Side-chain preferences of an antibody Fv against guanylate kinase

The surface covered by this antibody Fv on guanylate kinase from Enterobacterales runs from an aromatic patch, across short strands and a loop, to helices rich in charged residues. All structures and outcomes here are computed, each effect coming from a comparison of predicted interfaces rather than from measurement.

Target: MPNKMILIISGPSGAGKNTCIKQILKKCSDARFITPFTTRTKRHDETNDKDYHFISHDDFLKSYNKKEIIDWDYTLNNYYGFFKTDFENDSNILITHALAKMALRMKSNQLKNCITIFIEPLDVKETQQRITLRDHSKKDLEIRLQHGVDELVHKNLFDYSFISFSSQDTANDIVALIEDLKKS

Starting Fv: VH: EVQLVESGGGLVRPGRSLRLSCTVSGFTVSYNAISWVRQAPGKGLEWISFIEIGEDGDTKEYAASVKGRFTISRDDSKNIAYLQMNSLKTEDTAVYYCTRRSNEVDLFSRRFAFDVWGQGTTVTVSS VL: DIQMTQSPSSLSASVGDRVTITCRTSQDVPQMLAWYQQKPGKAPKLLIFDVTNLRTGVPSRFSGSGSGTVFTLTISSLQPEDFAAYYCQQAVFGKITFGQGTRLEIK

Predicted starting complex, target first:
Amino acid sequence: MPNKMILIISGPSGAGKNTCIKQILKKCSDARFITPFTTRTKRHDETNDKDYHFISHDDFLKSYNKKEIIDWDYTLNNYYGFFKTDFENDSNILITHALAKMALRMKSNQLKNCITIFIEPLDVKETQQRITLRDHSKKDLEIRLQHGVDELVHKNLFDYSFISFSSQDTANDIVALIEDLKKS
Amino acid sequence: EVQLVESGGGLVRPGRSLRLSCTVSGFTVSYNAISWVRQAPGKGLEWISFIEIGEDGDTKEYAASVKGRFTISRDDSKNIAYLQMNSLKTEDTAVYYCTRRSNEVDLFSRRFAFDVWGQGTTVTVSS
Amino acid sequence: DIQMTQSPSSLSASVGDRVTITCRTSQDVPQMLAWYQQKPGKAPKLLIFDVTNLRTGVPSRFSGSGSGTVFTLTISSLQPEDFAAYYCQQAVFGKITFGQGTRLEIK
Repeated sequence: MPNKMILIISGPSGAGKNTCIKQILKKCSDARFITPFTTRTKRHDETNDKDYHFISHDDFLKSYNKKEIIDWDYTLNNYYGFFKTDFENDSNILITHALAKMALRMKSNQLKNCITIFIEPLDVKETQQRITLRDHSKKDLEIRLQHGVDELVHKNLFDYSFISFSSQDTANDIVALIEDLKKS
Repeated sequence: EVQLVESGGGLVRPGRSLRLSCTVSGFTVSYNAISWVRQAPGKGLEWISFIEIGEDGDTKEYAASVKGRFTISRDDSKNIAYLQMNSLKTEDTAVYYCTRRSNEVDLFSRRFAFDVWGQGTTVTVSS
Repeated sequence: DIQMTQSPSSLSASVGDRVTITCRTSQDVPQMLAWYQQKPGKAPKLLIFDVTNLRTGVPSRFSGSGSGTVFTLTISSLQPEDFAAYYCQQAVFGKITFGQGTRLEIK
């Protein structure tokens, strides 16, 4: 079989992971996005089965009991994870995002041919601005910033790390990394 | 240094109300899920309620035994969580503990267990 | 709601014995199972989380195992300070349930 490449991108909220992934997908025609699941409520700018599989807590339990889940995490009162069938894609390059702990567990236990990439923001002020554009609650901002600090605990365990000056620059760097890795 | 201290327990007649307080030090109540767990005399542990910040403000959950009668809340400026207990019944007689969900950052931990407990405050509902 | 049943309800054992306490759930739980120790007049103390993980400071004679609907707490060599009640706990979003407890008494 060809050497399938699986990229899992992690980083704190507001680091621009989704924008970066969209740009990589535009630049790599042989890449496909692996859609994670979540039990949180869909936001107005999100599309079901594209940004996430938006499922209920009952659906999570049913899928868990049927052993259909590769891995999952519980944070911010919601479940996040991946279905086994979503990784049964024939594409040579699969790209997704995950919580840092889940990316590392999946690489360690489930996905032997995966590359973990961490994106950190240039500074805290920029992270605050990115989160504020998505959320309007001051209390929600405080919780999301703390969650971002928790994500940074594991950054040194990732295969690659990028400081995000812009999502376009970071996407270009990751595309260059993909091209380098194809040569091995 | 991480500590939860319950207060506000006492003897009360059926049908009356009490408010329990959980004073938190060493961590911020707004960043953590706070729960109330009770234990009737000679009985096991019963989870009552939790409060945690969610996507649309505070998320609150209640056990069926107290839903509609008890209300959980918090005051972030004072770092205190509260349990308002209305329409008290004799079966609400218990030691009430406040506790928090584990804050483990271990790679394989999924923050669902209760790692810090207060000493408890006793509520007795009796004629 | 997920029902949780512990067995035995009470147990007498001697110092040095191997003790096993079982927790059965009415349905599968997503590895979100914990064990607590409670001494008389004291608050519960977390021993084990995520089925098998010992909390920092818990003696290595304590261990957890299980999957699906059956989980066990084992004390490999009982000590006098292990006289207590033991509880299992699971968490499903919005539904936290404790087992009814097991009293461990020293002979």

Numbering is sequential along each chain. Binder residues are marked VH or VL, and unmarked residues are the target's. Each round alters the incumbent, the best design so far.

Round 1. The VH G54S+L107R+F108Y mutant looks like a step backward in predicted binding, and it has no reliable pose. In the incumbent, VH Leu107 rests against Lys101, Leu104 and Arg105, VH Phe108 lies on Arg105, and VH Gly54 grazes Asp140. An arginine among those basic residues may be repelled, though the swaps cannot be separated.

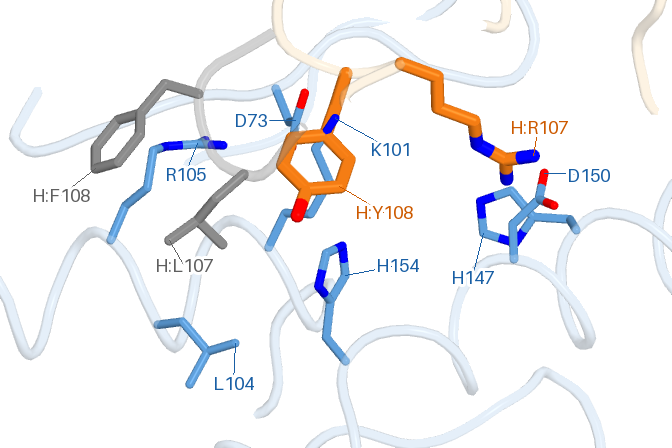
VH L107R+F108Y is overlaid on the earlier pose near Lys101, Leu104 and Arg105, with old side chains gray, new ones orange and target residues blue. Here and below, any dashes link polar atoms that lie close in one sampled model; some don't hold up in repeat predictions, and the text doesn't count them.

Round 2. Swap in VH S30R and the Fv ends up a stronger predicted binder, becoming the incumbent. Neither side chain touches the target steadily here, so local contacts do not explain the gain. Elsewhere, VH Asp56 meets Arg43, VH Arg110 meets Asp73, and VL Ala91 gains a backbone hydrogen bond to Tyr79.

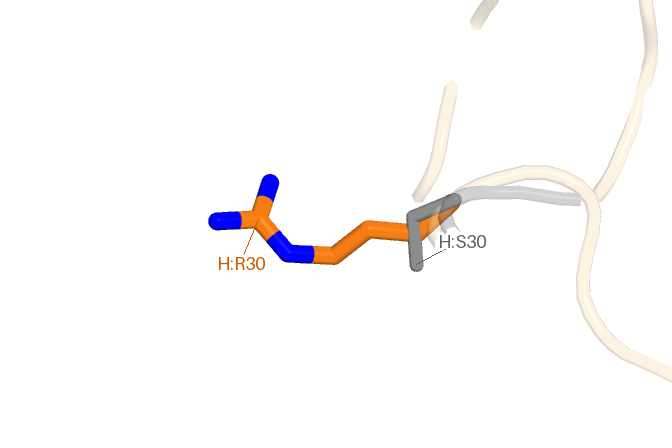
VH S30R is shown with the old binder overlaid on the new pose and no target residue close enough to draw.

Round 3. Introduced into the incumbent, VL G94N is a setback for predicted binding. Glycine makes a backbone hydrogen bond to Asn77, whereas asparagine contacts and hydrogen-bonds with both His57 and Asn77. However, VH Phe50 and VH Thr59 lose Leu76, and VH Arg110 loses Asp73, which may outweigh the local gain.

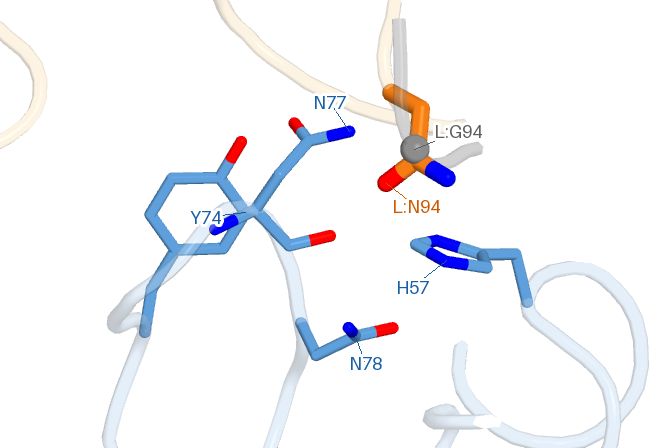
VL G94N is shown with His57, Tyr74, Asn77 and Asn78.

Round 4. For the VL P30M+Q31G+G94N variant, we would expect stronger binding than the incumbent's, and all three swaps are kept. Like the proline, VL Met30 contacts Phe60, Leu61 and Trp72, but it exchanges Tyr79 for Tyr64, which VL position 31 only brushes before and after. The pose shifts: VL Asn94 hydrogen-bonds to Tyr74 and Asn77, and VL Phe93 gains Phe60 and a backbone bond to Tyr79. Since VL G94N alone loses ground, the gain seems to require one or both accompanying swaps.

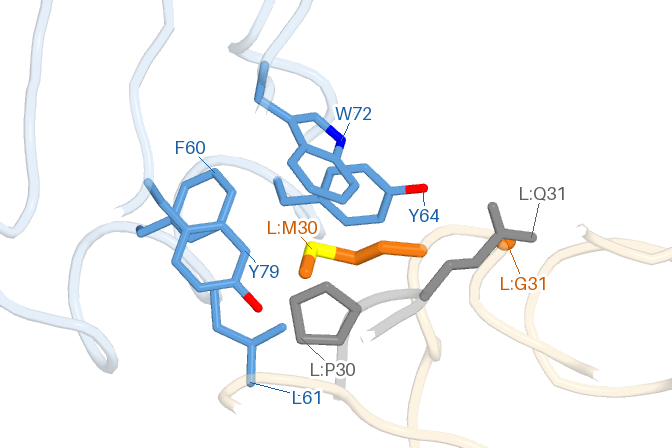
VL P30M+Q31G is shown with Phe60, Leu61, Tyr64, Trp72 and Tyr79.

Round 5. Predicted binding after VH E52L+E55Y+R110E with VL M32S is far worse than the incumbent's, and no dependable pose emerges. The swaps remove salt bridges from VH Glu55 to Arg43 and from VH Arg110 to Asp71, along with the side chain of VL Met32 that lies on Trp72. VH Glu52 had only skimmed Tyr74 and Asn77. Placing glutamate near Asp71 is a plausible, though unisolated, cause.

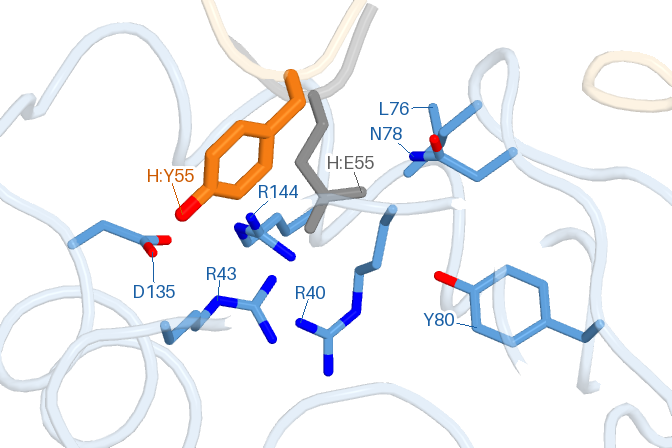
VH E55Y is overlaid on the earlier pose near Arg43, Leu76 and Asn78.

Round 6. The computed effect of VL M30F on affinity is strongly detrimental. Phenylalanine keeps Leu61, Tyr64 and Trp72 but loses Phe60, while the pose shifts and VL Phe93 leaves Leu61. A broad, rigid ring probably fits this hydrophobic patch less well than flexible methionine does.

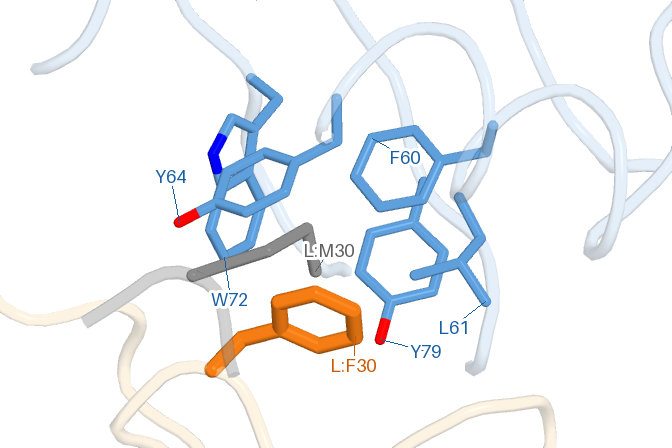
VL M30F is shown with Phe60, Leu61, Tyr64, Trp72 and Tyr79.

Round 7. The mutant combining VH Y31S+R111Y with VL M30P+N94G looks like a large step backward in predicted binding, with no credible pose. It replaces VH Tyr31, which lies on Gln146, and VH Arg111, which pairs with Asp150, and it undoes two swaps from round 4. The VL reversions restore residues tolerated earlier, which casts some suspicion on the VH swaps, particularly the lost salt bridge.

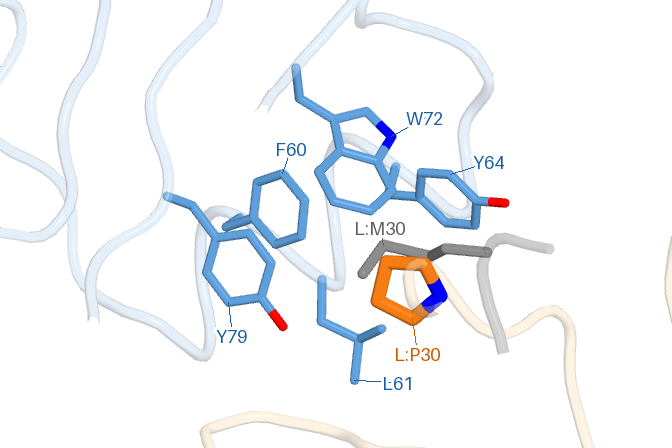
VL M30P is shown with Phe60, Leu61, Tyr64, Trp72 and Tyr79.

Round 8. Swap in VH Y31N+E55F and the Fv ends up a much weaker predicted binder. It gives up the tyrosine on Gln146 and the glutamate that bridges to Arg43 and hydrogen-bonds to Asn78. Without a trustworthy pose, the new contacts and each swap's share are unknown.

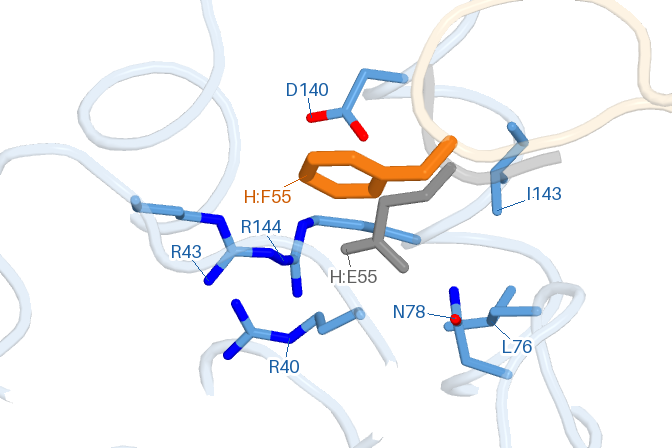
VH E55F is shown with Arg43, Leu76, Asn78, Asp140, Ile143 and Arg144.

Round 9. Introduced into the incumbent, VH D106N is neutral for predicted binding and is not retained. A backbone hydrogen bond to Lys101 gives way to a glancing contact, suggesting that neither this bond nor the negative charge is critical.

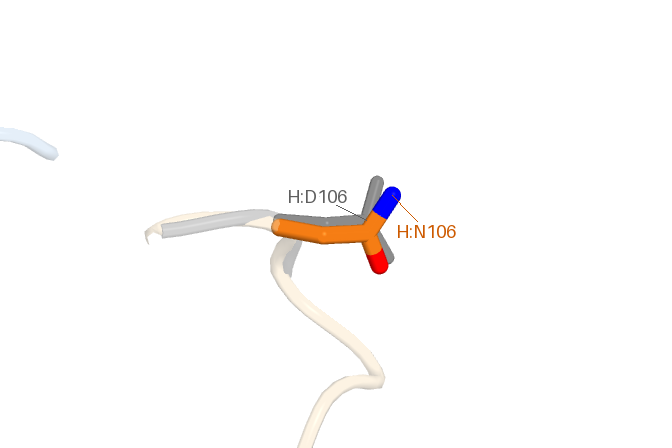
VH D106N is shown with no target residue close enough to draw.

Round 10. For the VH I53A+E55L+L107M+R110K variant, we would expect much weaker binding, and its pose is unresolved. The swaps shorten VH Ile53, which contacts Ile143, remove the salt bridge to Arg43, and replace VH Leu107 beside Leu104. Lysine retains the charge of VH Arg110 but lacks its flat guanidinium group, which may help it engage Asp71 and Trp72 together. No single swap can be blamed.

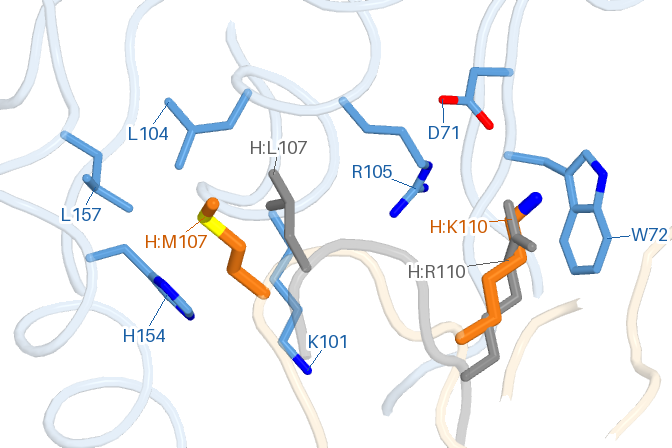
VH L107M+R110K is shown with Asp71, Trp72, Lys101, Leu104 and Arg105.

Round 11. Predicted binding after VH Y31N+V105T is better than the incumbent's, and both swaps are carried forward. VH Asn31 keeps the contact with Gln146 and adds a hydrogen bond, as suits two amides. VH Thr105 preserves the backbone bond to His154 and also reaches Val153. Either may contribute, and VH Y31N is evidently tolerated here despite round 8.

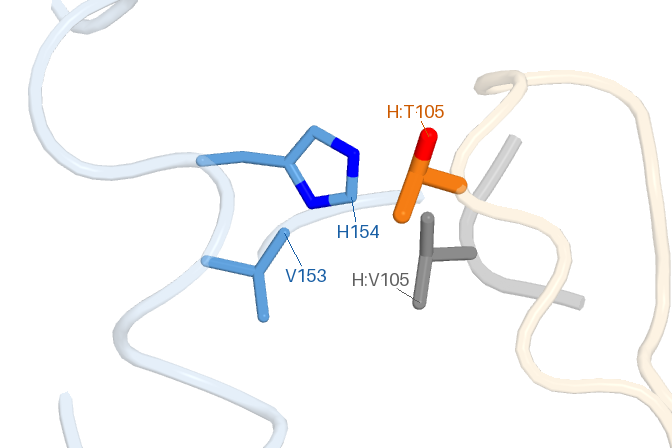
VH V105T is shown with Val153 and His154.

Round 12. The computed effect of VH V29F+G54S+E55F+T105L on affinity is beneficial, giving a new incumbent. VH Phe55 trades the Arg43 salt bridge for contacts with Leu76, Asp140, Ile143 and Arg144, plus a backbone bond to Asn77. VH Leu105 moves from Val153 to Asp150 while holding His154. VH Ser54 grazes Asp140 and Ile143 rather than Leu76, and VH position 29 still has no steady contact. Burial of VH Phe55 plausibly helps, but its poor showing in round 8 suggests that it depends on the accompanying residues.

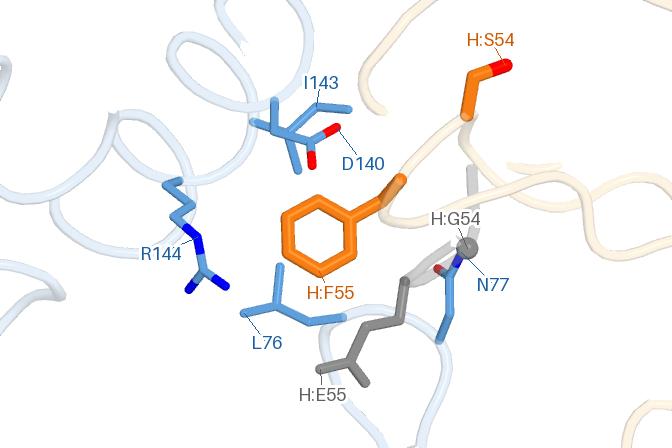
VH E55F+G54S is shown near Leu76, Asn77, Asp140, Ile143 and Arg144, with the old binder overlaid on the new pose.

Round 13. The VH E104S mutant looks like a large step backward in predicted binding. The glutamate only brushes Lys101, and serine makes no steady contact. Yet VH Arg111 now lies close to the like-charged Lys101, and VH Ile53 and VH Phe55 lose their backbone bonds to Asn77. The acid may offset nearby positive charge and so steady the pose.

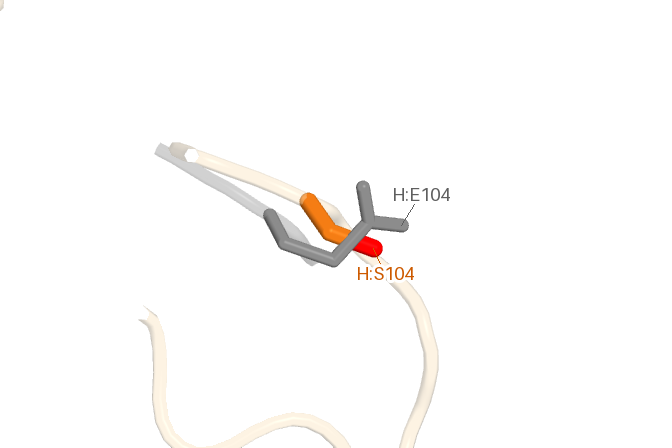
VH E104S is shown with no target residue close enough to draw.

Round 14. Swap in VH N103K+S109T with VL A91S and the Fv ends up a far weaker predicted binder. VH Thr109 loses serine's backbone bond to Lys101, and VL Ser91 loses a faint contact with Tyr79. VH Lys103, like the asparagine, has no steady partner. The salt bridge from VH Arg111 to Asp150 also disappears, perhaps because added charge or branching disturbs CDR-H3.

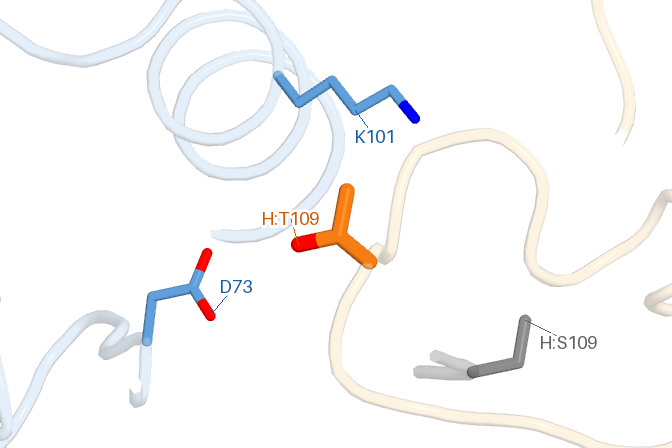
VH S109T is shown near Asp73 and Lys101, with the old binder overlaid on the new pose.

The best design is that of round 12, which has a confidently modelled interface and is predicted to bind far better than the start. It carries VH V29F+S30R+Y31N+G54S+E55F+V105L and VL P30M+Q31G+G94N.

Final Fv: VH: EVQLVESGGGLVRPGRSLRLSCTVSGFTFRNNAISWVRQAPGKGLEWISFIEISFDGDTKEYAASVKGRFTISRDDSKNIAYLQMNSLKTEDTAVYYCTRRSNELDLFSRRFAFDVWGQGTTVTVSS VL: DIQMTQSPSSLSASVGDRVTITCRTSQDVMGMLAWYQQKPGKAPKLLIFDVTNLRTGVPSRFSGSGSGTVFTLTISSLQPEDFAAYYCQQAVFNKITFGQGTRLEIK

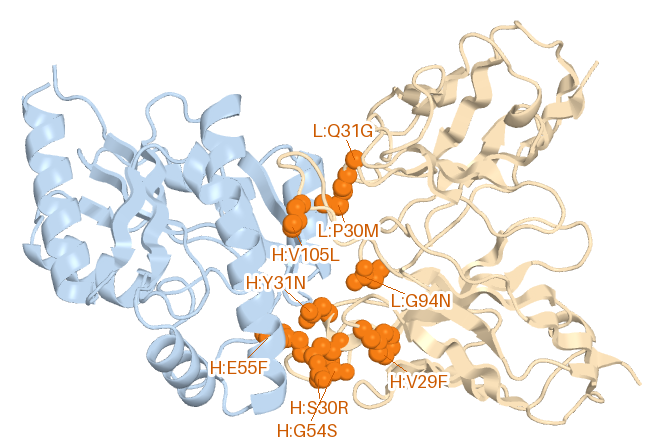
The final complex shows the target in pale blue, the binder in pale orange and side chains differing from the start as orange spheres.

The predictions favor hydrophobic cover of the aromatic patch: flexible VL Met30 on Phe60, Tyr64 and Trp72, supported by VL Met32 and VL Phe93. In CDR-H3 they favor VH Leu107 against Leu104, VH Arg110 at Asp71 and Trp72, VH Arg111 at Asp150, and an acid at VH position 104. VH Arg30, which pairs with Glu142 in the final model, is also preferred. VH Phe55 between Leu76 and Ile143, VH Asn31 at Gln146 and VL Asn94 at Tyr74 succeed only in certain combinations. The clearest swaps to avoid are phenylalanine at VL position 30 and serine at VH position 104. Replacing VH Leu107, VH Arg110 or VH Arg111 also appears risky, although that evidence comes only from combined swaps.